Tuning an antibody Fv against an Mth938 domain-containing protein

The target is an Mth938 domain-containing protein from the seahorse Hippocampus comes, possibly a single domain of it.

Target sequence: MSSPEIVSLSWGRMAVKGAPSPYKDCKVWPGGSRAWDWRETGTEHRPGVQVADVQEVLDKGVDLLLIGRGMNMALQVPPSTVERVTATGVQVRVLQTEAAVAEYNRLARGGANVGGVFHSTC

Starting antibody, heavy and light variable domains: VH: QVQLQQSGPELVRPGVSVKISCKGSGYNFTNSLIHWVKQSHAESLEWIGVINPKDGDTNYNQKFKDKATMTVDISSSTAYLELARLTSEDSAIYYCARQVANRGYLRYWGQGTLVTVSS VL: DIVMTQTPKFLLVSAGDKVTITCKASQSVLKSITWYQQKPGQSPKLLIYYTSRRATGVPDRFTGSGYGTDFTFTISTVQAEDLAVYFCQQKLFYPNTFGGGTKVEIK

The site spans helices, strands and loops around target residues 58–64, 86–91 and 110–113. Heavy CDR3 initially lies against target L58, D59 and T88, while the light chain covers T86 to Q91 and reaches G110 to N113.

All structures and binding effects described here are computed, and none has been measured. Numbering is sequential along each chain. Antibody residues are marked heavy or light; all others belong to the target. Each mutant is built on and compared with the reference, the best design so far.

1. Light R53N/L92I is predicted to diminish binding. In the reference, light R53 rests on target T86 and hydrogen-bonds to its backbone, while light L92 packs against L64 and A112 and pairs backbones with N113. Asparagine has less reach, and isoleucine branches closer to the backbone. Either could disturb these contacts, but the mutant cannot be placed reliably enough to tell. The starting design remains the reference.

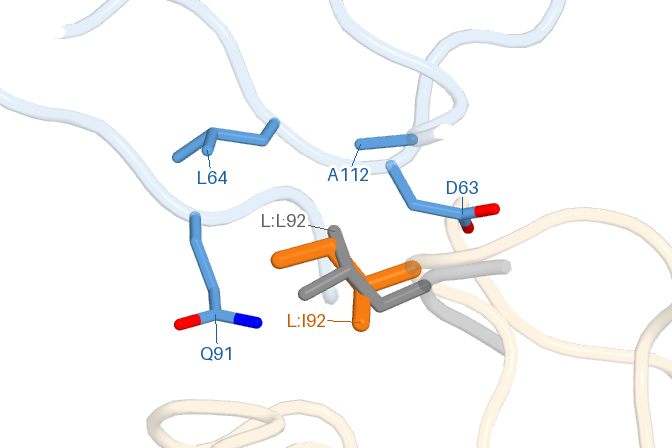
Light L92I near target D63, L64, Q91 and A112, with the old side chain gray, the new one orange and target residues blue. These views use one predicted model apiece and draw its polar contacts as dashes; a bond that most other predictions lack is treated as absent in the text.

2. Light L30Y/Y50W gives a far poorer predicted binder. Light L30 originally touches target Q91, and light Y50 lies across T86, G89 and Q91. Both substitutions add bulk around Q91, so crowding is possible. With no dependable model of the complex, neither can be singled out, and both are dropped.

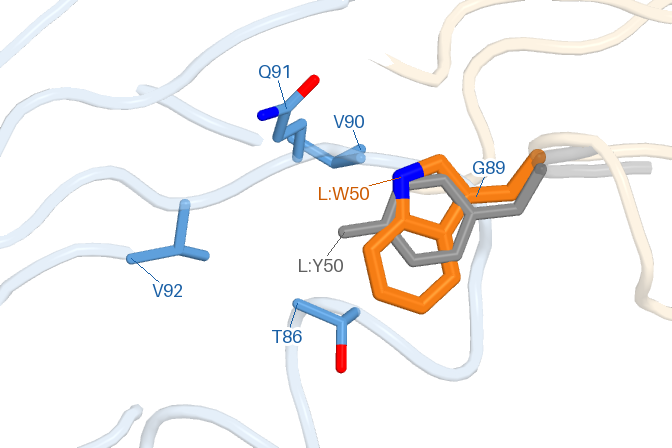
Light Y50W beside target T86, G89, V90, Q91 and V92.

3. Light L30F is predicted to boost binding and becomes the reference. Where leucine reaches only target Q91, phenylalanine also packs against L64 and R93, probably because its flat ring covers more of these strands. Elsewhere, light K91 gains a salt bridge to target D63, light L92 meets D63, and light F93 trades G111 for L107. Heavy D55 loses its salt bridge to K60. This position evidently accepts a ring, so the previous mutant's loss likely arises from the tyrosine hydroxyl or from light Y50W.

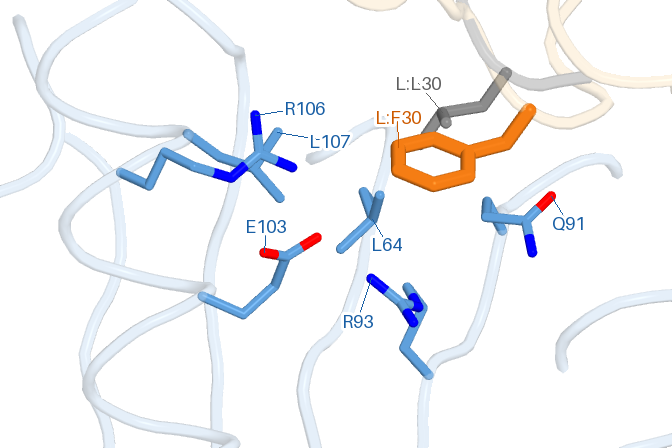
Light L30F among target L64, Q91, R93, E103, R106 and L107.

4. Heavy D57F with light Y94M is markedly inferior by the score. Heavy F57 still touches target M1 but cannot make the aspartate's hydrogen bond to its backbone. Light M94 keeps the backbone bond to G111 but gives up the tyrosine's hydrogen bond and packing with N113. Heavy N102 also loses its bonds to L58 and D59. Either substitution could be responsible, and neither is kept.

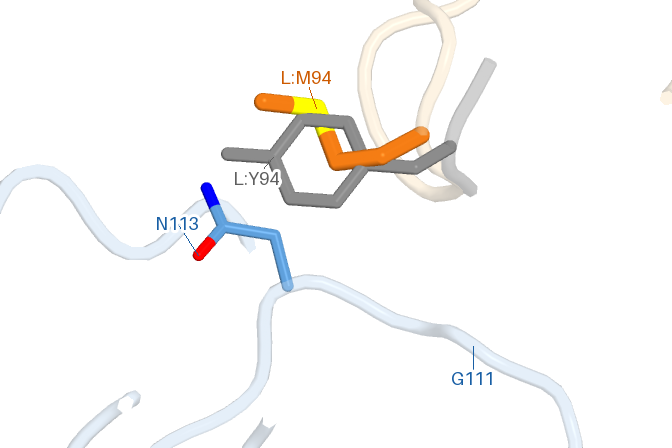
Light Y94M next to target G111 and N113.

5. With heavy A101K, predicted binding diminishes. A lysine beside target D59 might be expected to form a salt bridge, yet it merely packs there, as alanine does. Heavy N102 loses its backbone bond to L58, though that need not be the cause. The added charge finds no modelled partner, and alanine stays.

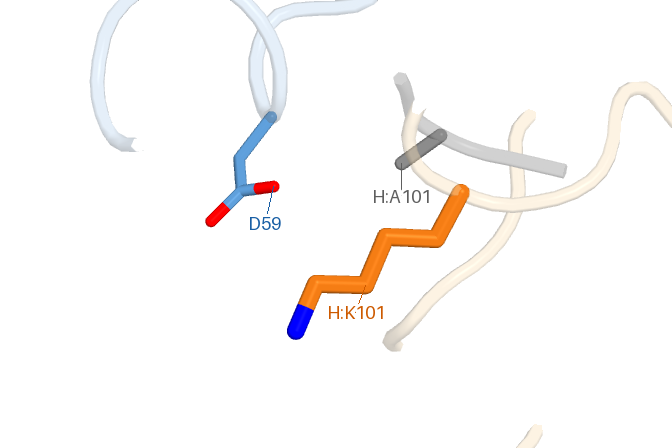
Heavy A101K beside target D59.

6. Heavy G104S makes a better predicted binder. Serine preserves the glycine's backbone bond to target T88, adds a hydrogen bond to D63 and packs against G89 and V90. A small hydroxyl side chain seems well suited to filling this space while donating to the carboxylate. Heavy A101 gains a backbone bond to G61, and heavy N102 loses its own to L58. The reference now carries light L30F and heavy G104S.

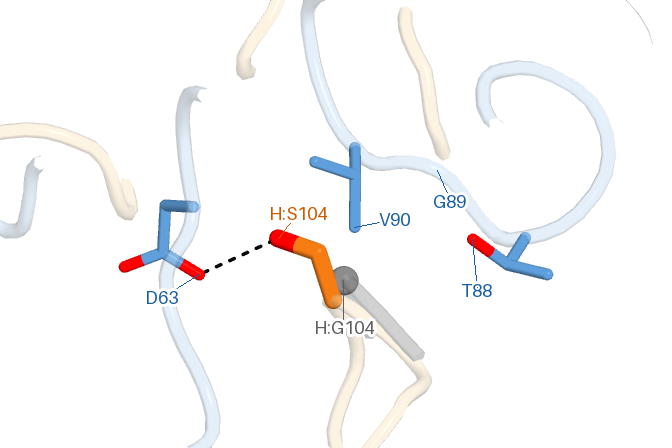
Heavy G104S with target D63, T88, G89 and V90.

7. Light S32Y is predicted to diminish binding sharply. The serine only grazes target D63 and Q91 in the reference, whereas tyrosine hydrogen-bonds to D63 and the N113 backbone and packs on D63 and A112. However, the antibody shifts, pulling heavy D57 off M1 and heavy A101 off D59 and G61. The ring apparently fits only at the expense of the wider interface, and it is discarded.

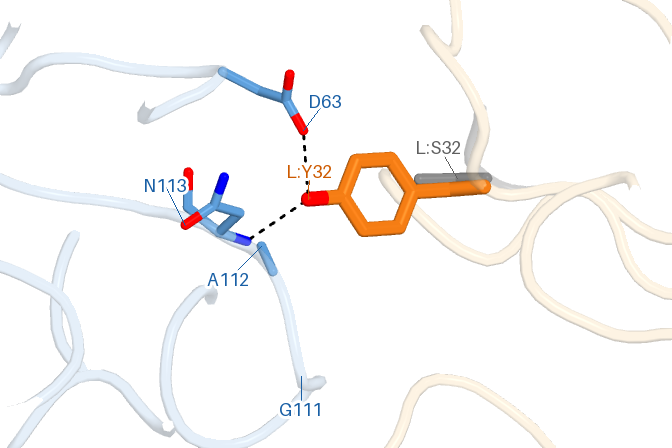
Light S32Y near target D63, G111, A112 and N113, with the old binder laid onto the new pose.

8. Light F93L leaves predicted binding essentially unchanged. Phenylalanine touches target L107, G110 and A112, while the smaller leucine reaches only A112. The heavy chain adjusts, with gains that include a heavy Q99 hydrogen bond to D63 and losses that include the heavy A101 contacts with D59 and G61. These changes may balance out, or the ring may contribute little. The reference keeps phenylalanine.

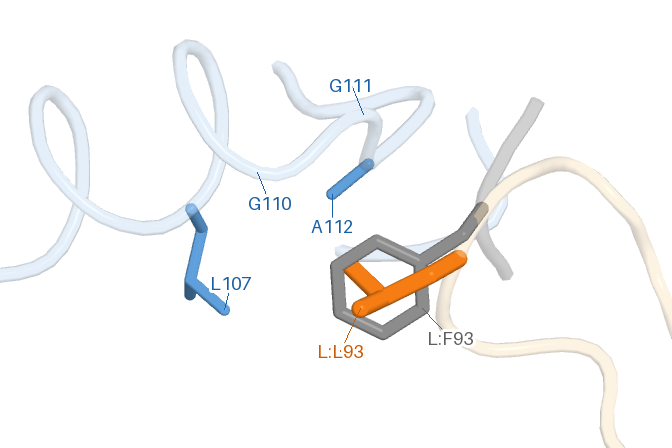
Light F93L facing target L107, G110, G111 and A112.

9. Heavy S104F is far inferior by the score, and its placement on the target is uncertain. Phenylalanine cannot reproduce the serine's hydrogen bond to target D63, and its ring is probably too large for the space beside G89 and V90. Serine is retained.

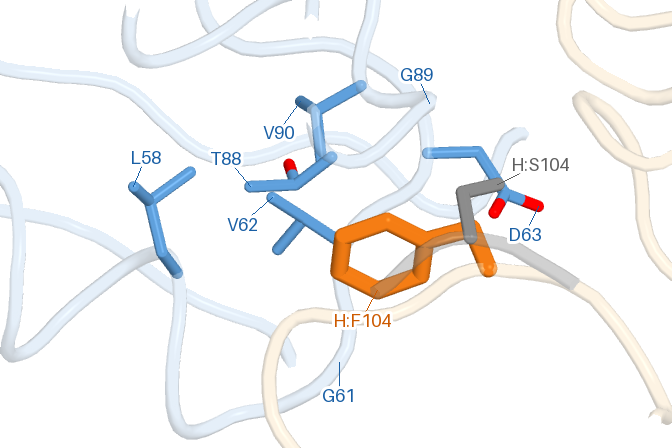
Heavy S104F amid target L58, G61, V62, D63, T88, G89 and V90.

10. Heavy R103N yields a poorer predicted binder and is set aside. The long arginine side chain lies against target T88, which asparagine hardly reaches. Heavy N102 regains its backbone bond to L58, while heavy A101 loses D59 and G61. Those same changes occur without penalty in light F93L, so reduced coverage of T88 is the likelier explanation.

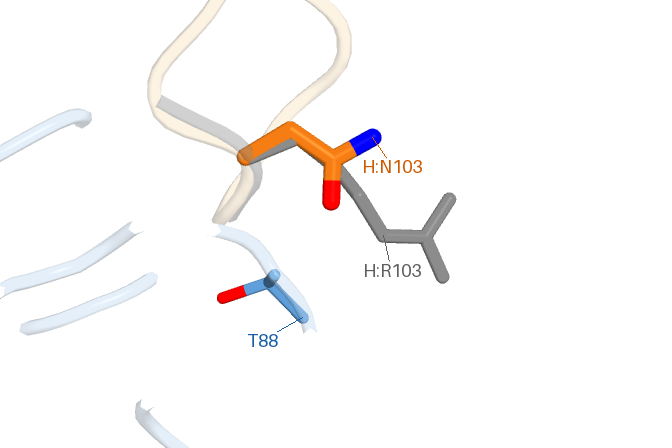
Heavy R103N next to target T88.

11. For light Y94L, the prediction is a large loss of binding. Like methionine earlier, leucine holds the backbone bond to target G111 but neither packs against N113 nor hydrogen-bonds to it. Because this substitution comes alone, it suggests that contact with N113 matters and that a nonpolar chain suits this polar neighbor poorly. The reference stands.

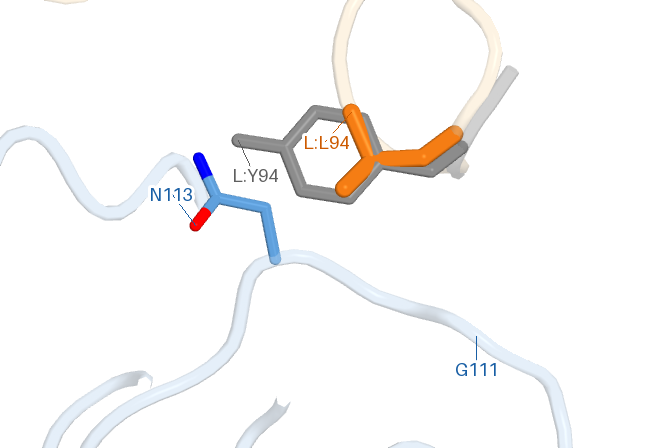
Light Y94L beside target G111 and N113.

12. Heavy Y105W is a much poorer predicted binder. Tryptophan keeps the tyrosine's packing on target T88 and extends it to G89, and light R53 gains packing on T86. The contacts do not account for the decline, a reminder that touching more residues need not mean a better fit. Tyrosine stays.

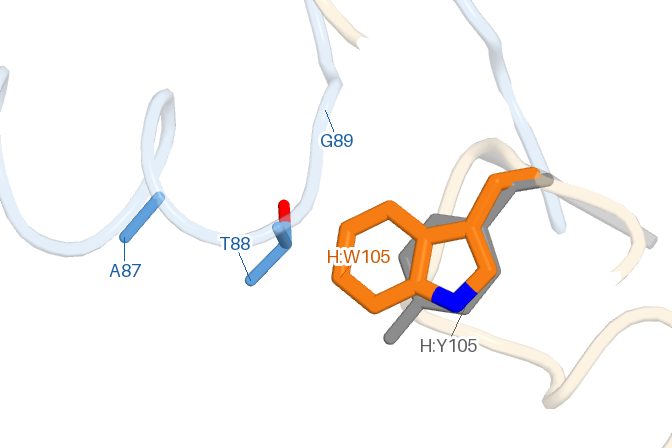
Heavy Y105W against target A87, T88 and G89.

13. Heavy S104T is predicted to diminish binding greatly. Threonine packs on target D63, G89 and V90 and hydrogen-bonds to the G89 backbone, but both of the serine's bonds, to D63 and the T88 backbone, disappear. The extra methyl group probably forces a different geometry in a tight space. New contacts from light R53 to A87 and light K91 to D63 do not compensate, so the substitution is dropped.

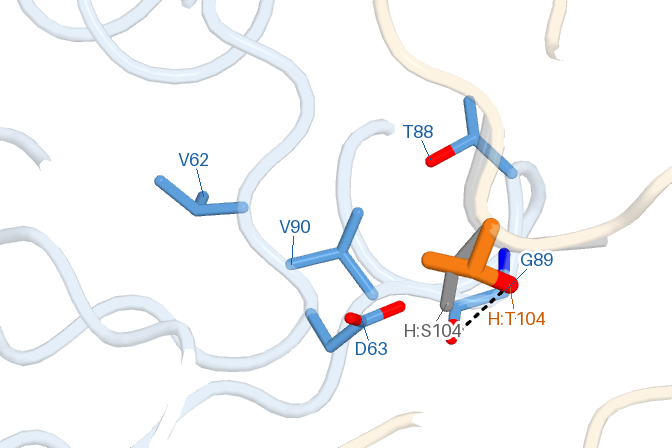
Heavy S104T with target V62, D63, T88, G89 and V90.

14. Heavy S104R scores as strongly inferior and is not kept. Arginine could in principle turn the serine's hydrogen bond to target D63 into a salt bridge, but no convincing arrangement of the complex emerges. Together with phenylalanine and threonine, it suggests that size limits this position even when the charge is complementary.

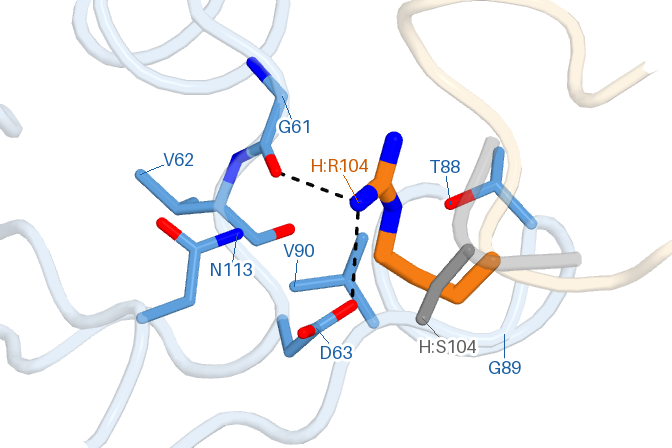
Heavy S104R among target G61, V62, D63, T88, G89, V90 and N113.

15. Heavy L33F with light Y94R is superior by the score, and both enter the reference. Heavy L33 just brushes target K60 and G61, whereas the phenylalanine ring packs against both. Light R94 lacks the tyrosine's hydrogen bond to N113 but, unlike methionine or leucine, still packs on it, and the G111 backbone bond persists. Heavy A101 loses its packing on D59. Fuller coverage of K60 and G61 with continued N113 contact could explain the gain, though neither substitution is tested alone.

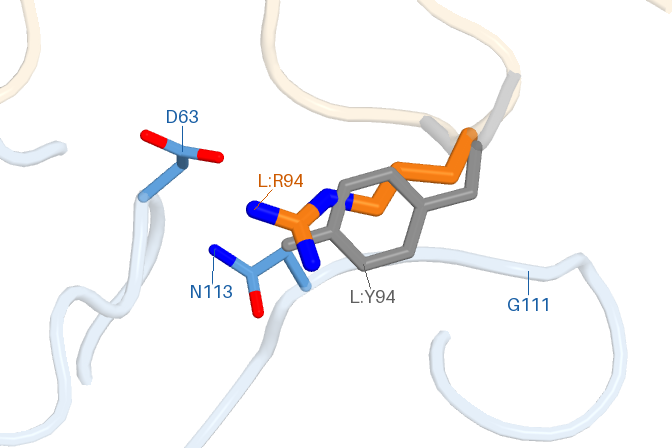
Light Y94R near target D63, G111 and N113.

16. Heavy N102S has little effect on predicted binding. Both residues pack on target L58. Serine gives up the asparagine's hydrogen bond to D59 but forms bonds to L58 and T88 through the backbone, seemingly an even exchange. Asparagine remains in the reference.

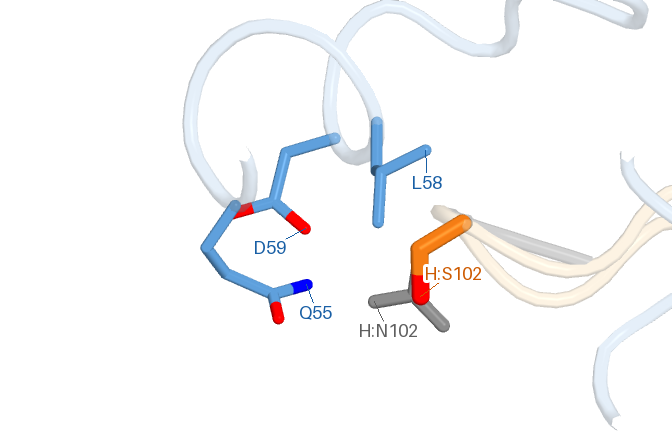
Heavy N102S beside target Q55, L58 and D59.

The best design overall combines heavy L33F/G104S with light L30F/Y94R. It is a far better predicted binder than the starting antibody, and its interface is modelled with confidence.

Final sequences: VH: QVQLQQSGPELVRPGVSVKISCKGSGYNFTNSFIHWVKQSHAESLEWIGVINPKDGDTNYNQKFKDKATMTVDISSSTAYLELARLTSEDSAIYYCARQVANRSYLRYWGQGTLVTVSS VL: DIVMTQTPKFLLVSAGDKVTITCKASQSVFKSITWYQQKPGQSPKLLIYYTSRRATGVPDRFTGSGYGTDFTFTISTVQAEDLAVYFCQQKLFRPNTFGGGTKVEIK

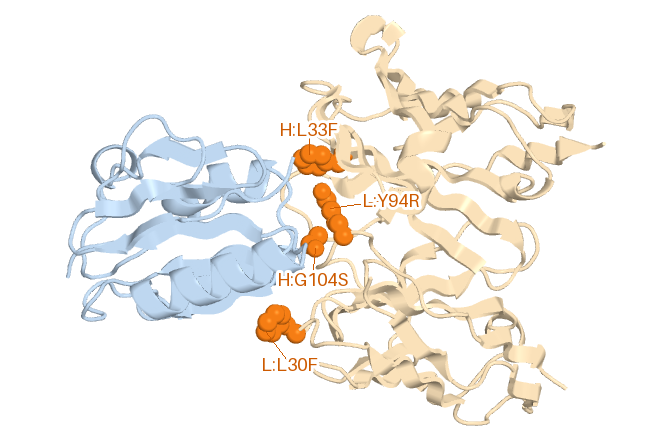
The final complex, with the target pale blue, the antibody pale orange and side chains that differ from the start as orange spheres.

For this target, the predictions favor a small hydrogen-bond donor between target D63 and the T88–V90 stretch, supplied by serine at heavy 104, with light K91 offering a salt bridge to D63. They favor phenylalanine at light 30 over target L64, Q91 and R93. At light 94 they prefer a long polar or aromatic side chain that stays against N113, and the arginine there is supported only together with phenylalanine at heavy 33, which covers K60 and G61.

Around target T86 to G89, the favored design keeps arginine at heavy 103 and light 53 and tyrosine at heavy 105, light 49 and light 50. It also retains light L92 on target L64 and A112, and heavy D57 on M1. Light 93 tolerates leucine, and heavy 102 tolerates serine.

The predictions argue against anything larger than serine at heavy 104, tyrosine at light 32, tryptophan at heavy 105, asparagine at heavy 103 and nonpolar chains that lose N113 at light 94. They also discourage adding positive charge at heavy 101 or 104 simply because a target aspartate lies nearby.